# Mutating an antibody Fv against a ToxB-like protein

The target is a ToxB-like N-terminal ascomycota domain-containing protein from the Colletotrichum gloeosporioides species complex.

Target sequence: MRATLLVILTTCFAGVTIAQQTACQIELLNINQEVVDSVCIPCDSTRAMRDATAPHGAVNYQVHVDSNCGVGLDRGNLVNGATFRSAGPCTP

Starting Fv, numbered sequentially along each chain: VH: EVKLEESGAELVRPGASVTLSCAASGYTFTKSTLHWVKQPPVGGLEWIGTLDPLKGRPAYNQNFKGRATLTADKSSSTAYMELRSLTSEDSAVYYCTRDVLKDDDGDSYFYIDYWGQGTSVTVSS VL: DIQMTQSPSSLSASLGGKVTITCQSSQDIDNYVGWYQHKPGKGPRLLIHYASNLQPDIPSRFSGSGSGRDYSFSISNLEPEDTATYYCLQSLSSPYTFGAGTKLELK

A model of the two together, with the target as the first chain:
Amino acid sequence: MRATLLVILTTCFAGVTIAQQTACQIELLNINQEVVDSVCIPCDSTRAMRDATAPHGAVNYQVHVDSNCGVGLDRGNLVNGATFRSAGPCTP
Amino acid sequence: EVKLEESGAELVRPGASVTLSCAASGYTFTKSTLHWVKQPPVGGLEWIGTLDPLKGRPAYNQNFKGRATLTADKSSSTAYMELRSLTSEDSAVYYCTRDVLKDDDGDSYFYIDYWGQGTSVTVSS
Amino acid sequence: DIQMTQSPSSLSASLGGKVTITCQSSQDIDNYVGWYQHKPGKGPRLLIHYASNLQPDIPSRFSGSGSGRDYSFSISNLEPEDTATYYCLQSLSSPYTFGAGTKLELK
Repeated sequence: MRATLLVILTTCFAGVTIAQQTACQIELLNINQEVVDSVCIPCDSTRAMRDATAPHGAVNYQVHVDSNCGVGLDRGNLVNGATFRSAGPCTP
Repeated sequence: EVKLEESGAELVRPGASVTLSCAASGYTFTKSTLHWVKQPPVGGLEWIGTLDPLKGRPAYNQNFKGRATLTADKSSSTAYMELRSLTSEDSAVYYCTRDVLKDDDGDSYFYIDYWGQGTSVTVSS
Repeated sequence: DIQMTQSPSSLSASLGGKVTITCQSSQDIDNYVGWYQHKPGKGPRLLIHYASNLQPDIPSRFSGSGSGRDYSFSISNLEPEDTATYYCLQSLSSPYTFGAGTKLELK
């Protein structure tokens, strides 16, 4: 039983929500604020994301997502003015 | 020269725990992640999990969650895997591996490029 | 989880010949696939990363190709040292998953 789907829909005014493990839609943006990759990543997992628009060749990132849609890199740093943005919960 | 020196063979009883070590040298330990991979006597390779040694943040294969714990000691450049509640199905060779980020000719890539020699674990009653 | 279906499971081939091994993923993996050679008593050796990029010390008779869900690995001008088990590995997302392996023997 997936309490996230049912409980969230039925209890939004009561303020009582019990969420199962969720996934988060993560967007990778370049320096021009364009979304260059967008992926639904389950919590506590890793996923490759790619900026093919980078000026000196494509950049691959190994991305980790926590339960609060917090995004981190398993190694390296964001380069070329790139940023991550959480676009909220999603279904993988 | 990159080296991943894994701990020696283990003979253990069912229900026990084992901790395997992987001592890294020849590169900056915190600049790469480490993975652990299982090779049973029959069958192929199975990924156990990964660990970012700088942040100590693991990700696990669901088949090993609750039984495996990945850690690292930055001061000794050594990664560890504890595997608990052993059964005969855990008898296998266990590899530690390095996952690198390489920049070359414009593109950057990450991949598992180096494997330790493996540690044999035998679980027998 | 992404499944990697590797074929064939075993091969016999003649010196100087050519073999091709395939991996099909259960979903698009955007070339996040590596090919590994594994000989008994040693850790696997990386031959090719990102579907087609040959590692620096690997002879050019090894090659890889593919996209989407379908990937191929070939060895030409087979030598006795090529006797080994070969694996594909997807590294797009955790859990990382291997193909079942292909055992290659030279006659």

All structures and binding effects here are computed predictions, not experimental measurements.

## VH S108R

VH S108R is predicted to destabilize the complex. Ser108 hydrogen-bonds with target Ala58 and Asn60, largely through backbone atoms. With arginine, the Fv adopts a different pose, where residue 108 forms a salt bridge with target Asp37, lies against Val39 and Arg47, and hydrogen-bonds to Ala48. The long side chain probably fits the original site poorly, and the starting design remains the current lead.

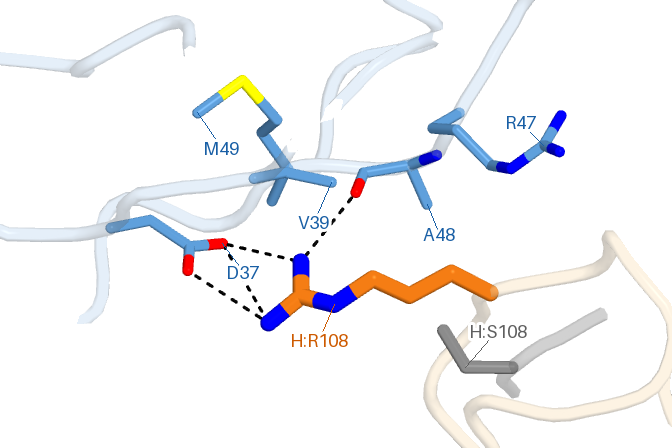
VH S108R near target Asp37, Val39, Arg47 and Ala48, with the old binder overlaid on the new pose (old side chain gray, new orange, target blue). In every panel, a dashed line is a polar contact in that particular model; the text goes by what most predictions agree on, which may be fewer bonds.

## VH R57Q and F110L, VL Y96S

Together, VH R57Q, VH F110L and VL Y96S are predicted to destabilize the complex severely. In the current lead, VH Arg57 pairs with target Asp74, VL Tyr96 hydrogen-bonds to target Gln62, and VH Phe110 rests against target Ala48, Asn60, Tyr61, Gln62 and Arg75. The variant removes a charge and two aromatic rings at once. It cannot be placed reliably on the target, so the individual effects are unknown.

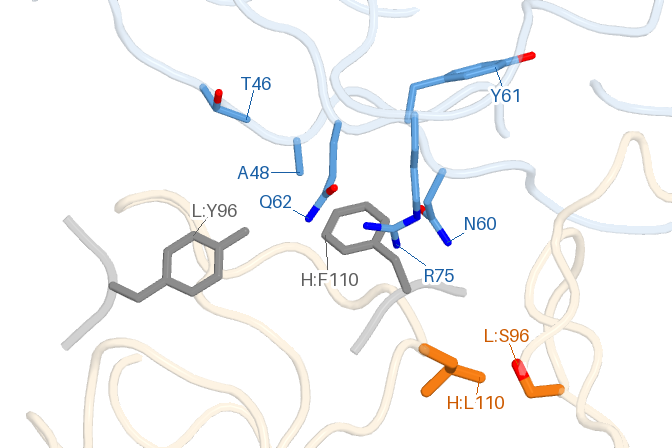
VH F110L and VL Y96S with target Thr46, Ala48, Asn60, Tyr61, Gln62 and Arg75.

## VH D99G, Y109R and F110W

A large predicted destabilization follows from combining VH D99G, Y109R and F110W. VH Asp99 normally forms a salt bridge with target Arg75, which glycine cannot do. VH Tyr109 only grazes target Asn60, while tryptophan adds bulk at the central position 110. Losing the charge pair is a plausible cause, but no dependable pose emerges to support that.

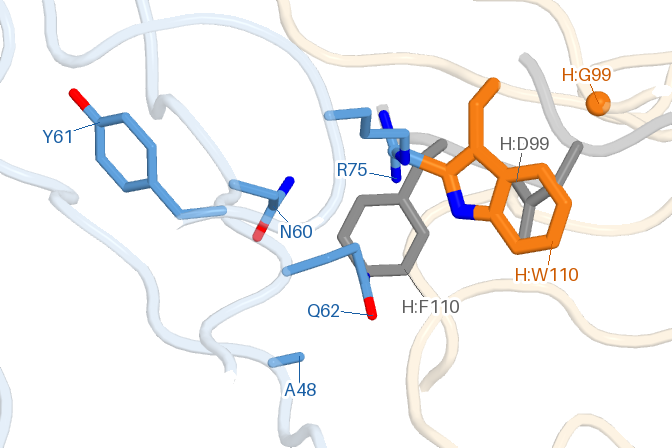
VH F110W and D99G with target Ala48, Asn60, Tyr61, Gln62 and Arg75.

## VH D107L and F110Q, VL S94H

The variant with VH D107L, VH F110Q and VL S94H is also predicted to destabilize the complex strongly. VH Asp107 and VL Ser94 hydrogen-bond to the backbone of target Ala58 and Thr46, respectively. Leucine has no polar side-chain group, histidine needs more room than serine, and glutamine lacks the flat, nonpolar face of VH Phe110. Any of these could matter, and the pose is too uncertain to say which.

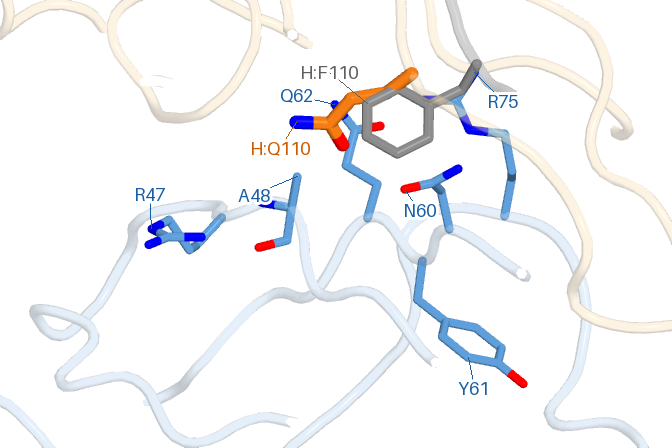
VH F110Q, overlaid on the earlier pose, near target Ala48, Asn60, Tyr61, Gln62 and Arg75.

## VL S94T

VL S94T is predicted to stabilize the complex. Threonine keeps serine's hydrogen bonds with target Thr46 and adds one from its own backbone to target Ser45. Its branched side chain retains the hydroxyl and may help hold CDR-L3 against the target strand. This variant becomes the current lead.

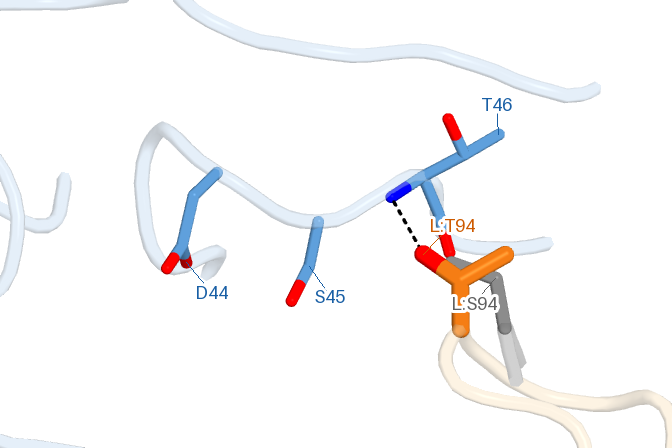
VL S94T beside target Asp44, Ser45 and Thr46.

## VH G106P and F110W, VL Y32W

Adding VH G106P, VH F110W and VL Y32W is expected to destabilize the complex. VH Trp110 keeps the phenylalanine's partners and also reaches target Ala48. VL Trp32 stays against target Ala48 and Asn60 but loses tyrosine's hydrogen bond to Asn60. VH Pro106, like glycine, only skims the target loop from His56 to Ala58, yet nearby VH Ser108 loses hydrogen bonds to target Ala58 and Asn60. Proline's rigidity or the larger rings may shift CDR-H3.

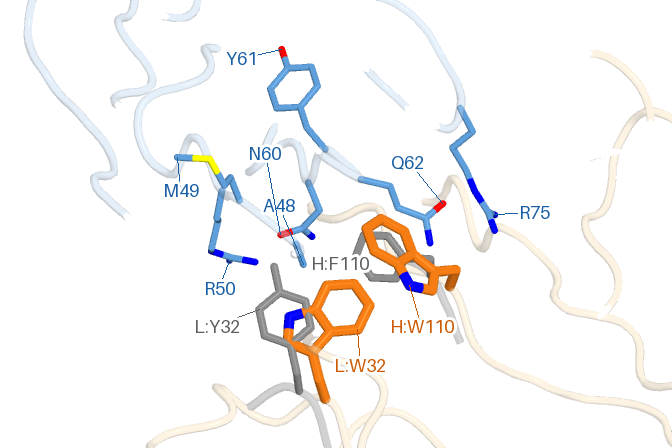
VH F110W and VL Y32W with target Ala48, Arg50, Asn60, Tyr61, Gln62 and Arg75.

## VH D107Y, VL Y32E

Pairing VH D107Y with VL Y32E sharply destabilizes the modelled complex. VH Tyr107 leans on target His56 and Gly57, giving up aspartate's hydrogen bond to Ala58. VL Glu32 has little contact with target Ala48 and Asn60, where tyrosine supplies both packing and a hydrogen bond. Both losses probably contribute.

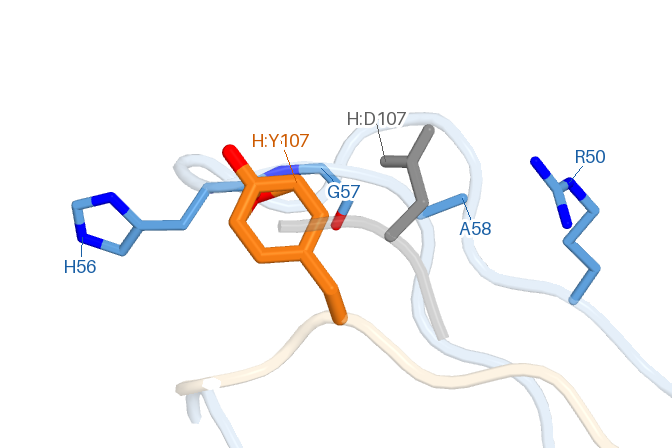
VH D107Y near target Arg50, His56, Gly57 and Ala58.

## VH D52F

On its own, VH D52F is predicted to destabilize the complex. VH Asp52 makes only marginal contact with the like-charged target Asp74, whereas phenylalanine presses against Asp74 and Arg75. Elsewhere, VH Asp99 gains a hydrogen bond to target Gln62 and VL Thr94 loses its bond to target Ser45. A bulky nonpolar ring may suit this charged loop poorly, despite the added contact.

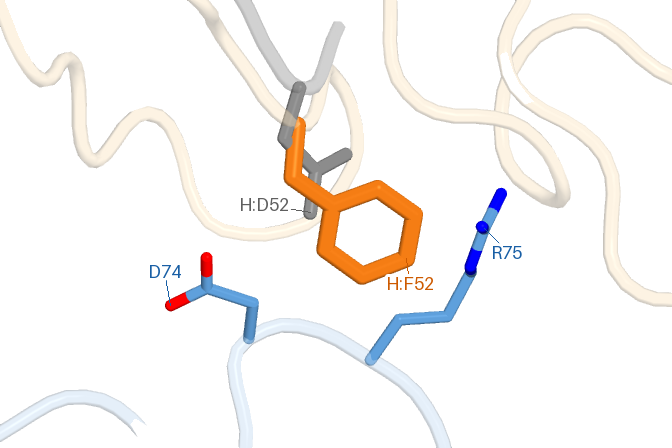
VH D52F beside target Asp74 and Arg75.

## VH G106Y

The prediction for VH G106Y is a destabilized complex. Tyrosine engages target His56, Gly57 and Ala58 no more than glycine does, and VL Tyr32 loses its packing against target Asn60. The contacts offer little further explanation, though a large ring may constrain the CDR-H3 loop.

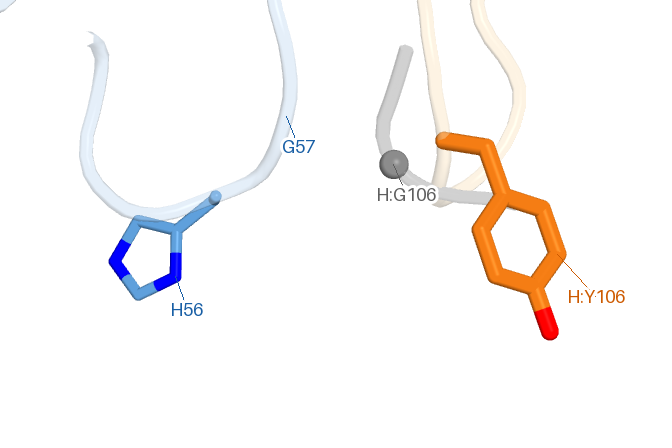
VH G106Y near target His56 and Gly57.

## VH K55N, L101H and D107H

Combined, VH K55N, L101H and D107H are predicted to destabilize the complex substantially. VH Lys55 reaches the backbone of target Leu73 and Asp74, but the shorter asparagine makes no lasting contact. Position 101 loses its slight touch on target Arg75. VH His107 keeps a hydrogen bond to target Ala58 and adds contacts with Gly57 and Asn60, while VL Asp30 gains a salt bridge with target Arg50. These gains apparently cannot offset the losses, which extend to contacts made by VH Ser108, VL Tyr32 and VL Thr94.

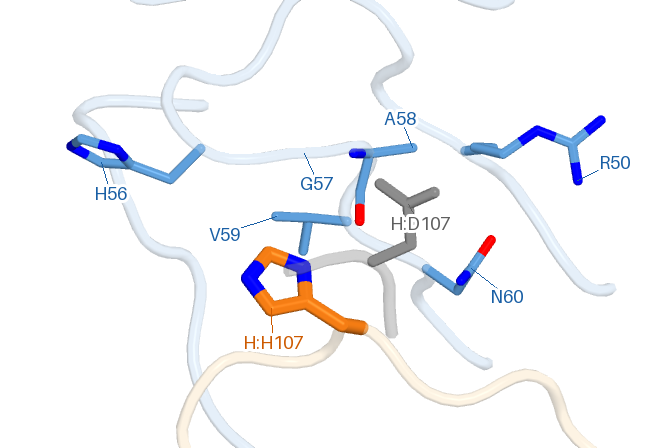
VH D107H with target Arg50, Gly57, Ala58 and Asn60.

## VH D52S, VL D30E and L92I

VH D52S, VL D30E and VL L92I together are predicted to stabilize the complex. VH Ser52 removes a negative charge beside target Asp74 and hydrogen-bonds to that residue's backbone. VL Glu30, longer than aspartate by a methylene, turns a glancing contact with target Arg47 into a salt bridge. VL Ile92 preserves leucine's packing against Arg47 and its backbone bond with target Ala48.

Elsewhere, VH Lys55, Asp99 and Tyr109 gain contacts with target Asp74, Gln62 and Asn60, respectively, while VL Thr94 loses its bond to target Ser45. Better charge matching is a plausible explanation, although no mutation is isolated. All three carry forward into the current lead.

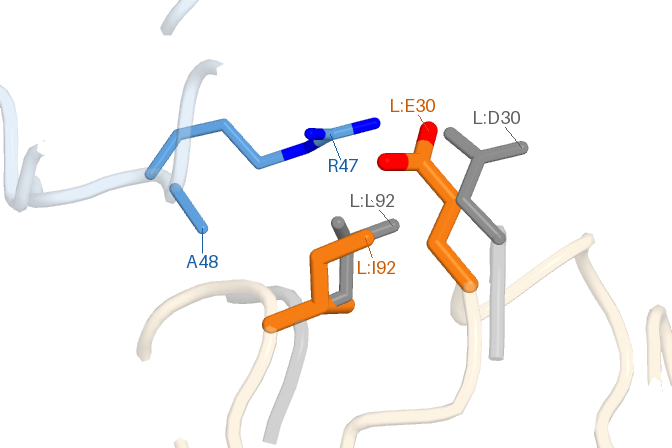
VL L92I and D30E beside target Arg47 and Ala48.

## VH K55R and G106N, VL Y32H

With VH K55R, VH G106N and VL Y32H, the predicted stability of the complex is essentially unchanged. VH Arg55 keeps lysine's contact with target Asp74 and adds packing and a hydrogen bond at Leu73. VH Asn106 remains peripheral. VL His32 holds on to target Ala48 but loses Asn60, and the recent contacts from VH Asp99 to target Gln62 and VH Tyr109 to Asn60 disappear. Gains and losses may cancel, and the current lead stays.

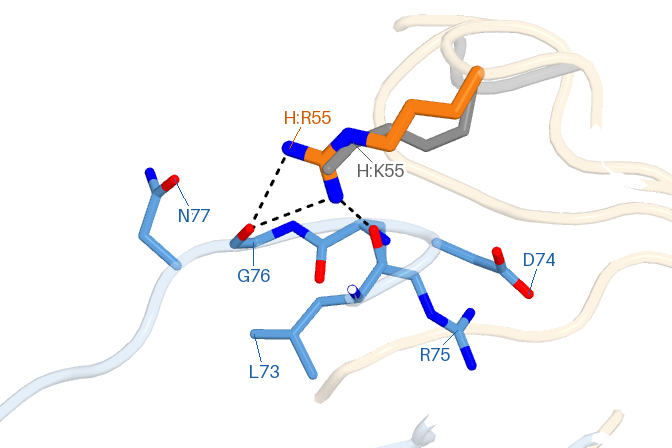
VH K55R beside target Leu73, Asp74 and Arg75.

## VH P53I and R57Y

Introducing VH P53I and R57Y stabilizes the predicted complex. In the current lead, VH Arg57 lies against target His64 and hydrogen-bonds to the Leu73 backbone. Tyrosine trades that bond for broader packing across target His64, Gly72 and Leu73, while VH Lys55 loses its packing against target Asp74. The ring looks like the likelier contributor, since neither residue at position 53 makes a persistent target contact, but replacing proline could reshape CDR-H2. The pair joins the current lead.

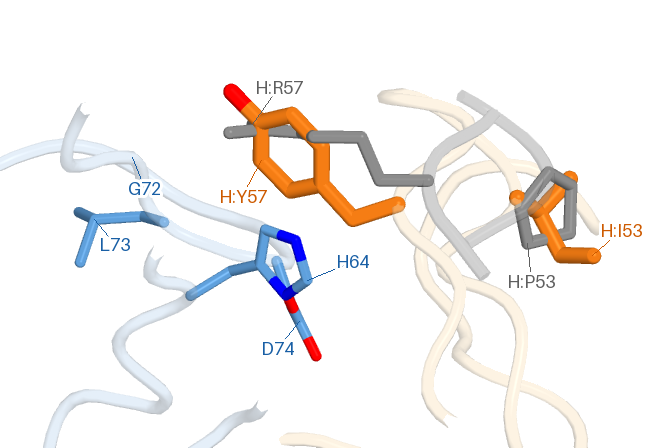
VH R57Y and P53I with target His64, Gly72, Leu73 and Asp74.

## VH S52K

VH S52K alone is predicted to destabilize the complex markedly. Lysine touches target Asp74 without forming a salt bridge, and serine's hydrogen bond is lost. VH Lys55 also loses its bond to target Leu73, and VH Tyr57 comes away from target His64 and Gly72. The long side chain probably crowds its neighbors, so an opposite charge is not enough here.

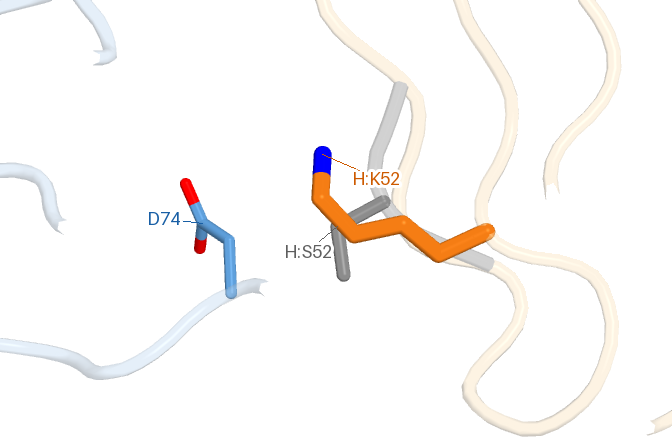
VH S52K beside target Asp74.

## VH S52N and D107I, VL I92R

For VH S52N, VH D107I and VL I92R, the prediction is a heavily destabilized complex. The Fv moves to a different pose. VH Asn52 leaves target Asp74, and VH Ile107 gives up aspartate's hydrogen bond to target Ala58 and the salt bridge it makes with Arg50 in the current lead. VL Arg92 hydrogen-bonds to target Asn60 and Asn77 in place of contacting Arg47 and Ala48. Repulsion from Arg47 could contribute, but the effects cannot be separated.

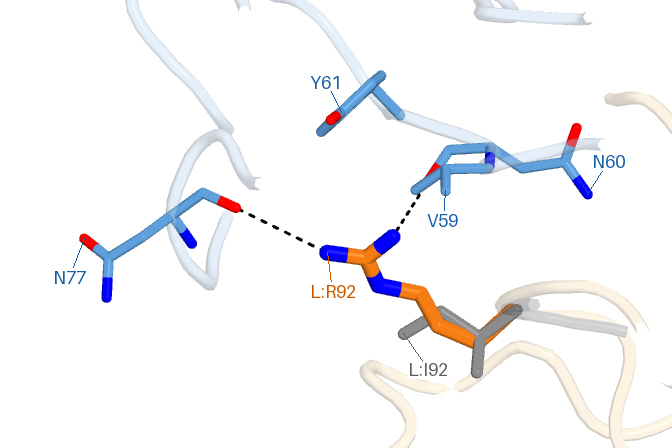
VL I92R near target Val59, Asn60, Tyr61 and Asn77, with the old binder overlaid on the new pose.

## The resulting Fv

The best design overall carries VH D52S, P53I and R57Y with VL D30E, L92I and S94T. Its interface is modelled with confidence, and the complex is predicted to be much more stable than the starting one.

Final sequence: VH: EVKLEESGAELVRPGASVTLSCAASGYTFTKSTLHWVKQPPVGGLEWIGTLSILKGYPAYNQNFKGRATLTADKSSSTAYMELRSLTSEDSAVYYCTRDVLKDDDGDSYFYIDYWGQGTSVTVSS VL: DIQMTQSPSSLSASLGGKVTITCQSSQDIENYVGWYQHKPGKGPRLLIHYASNLQPDIPSRFSGSGSGRDYSFSISNLEPEDTATYYCLQSISTPYTFGAGTKLELK

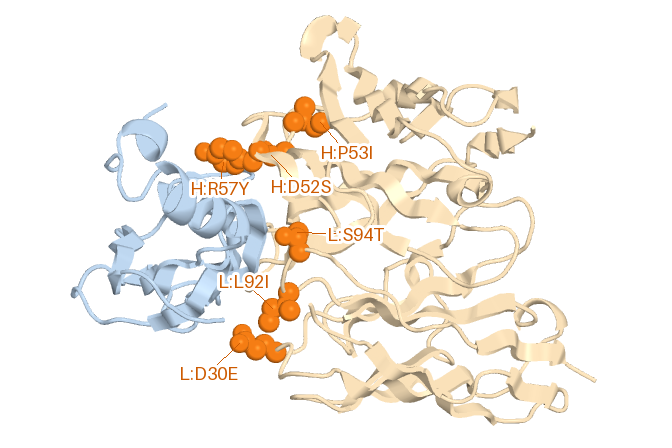
The whole final complex, with the target pale blue, the binder pale orange and side chains that differ from the start as orange spheres.

## What this target wants from a binder

The predictions favor keeping the CDR-H3 core: acidic VH Asp99 and Asp107 facing target Arg75 and Arg50, small VH Ser108 along target Ala58 and Asn60, and aromatic VH Phe110 against target Asn60 to Gln62 and Arg75. Of these, only Ser108 is tested alone.

Around target Asp74, they favor a small hydroxyl side chain at VH 52 and a long basic one at VH 55, with tyrosine at VH 57 covering target His64, Gly72 and Leu73. Along target Thr46 to Ala48, they favor threonine at VL 94, an aliphatic residue at VL 92 and glutamate at VL 30 to reach Arg47. VL Tyr32 and Tyr96 supply hydrogen bonds to target Asn60 and Gln62.

The clearest things to avoid are bulky residues at VH 52, tyrosine at VH 106 and arginine at VH 108, each predicted to destabilize the complex by itself. Replacing VH Asp107 or Phe110 also looks risky, though that evidence comes only from combined mutations.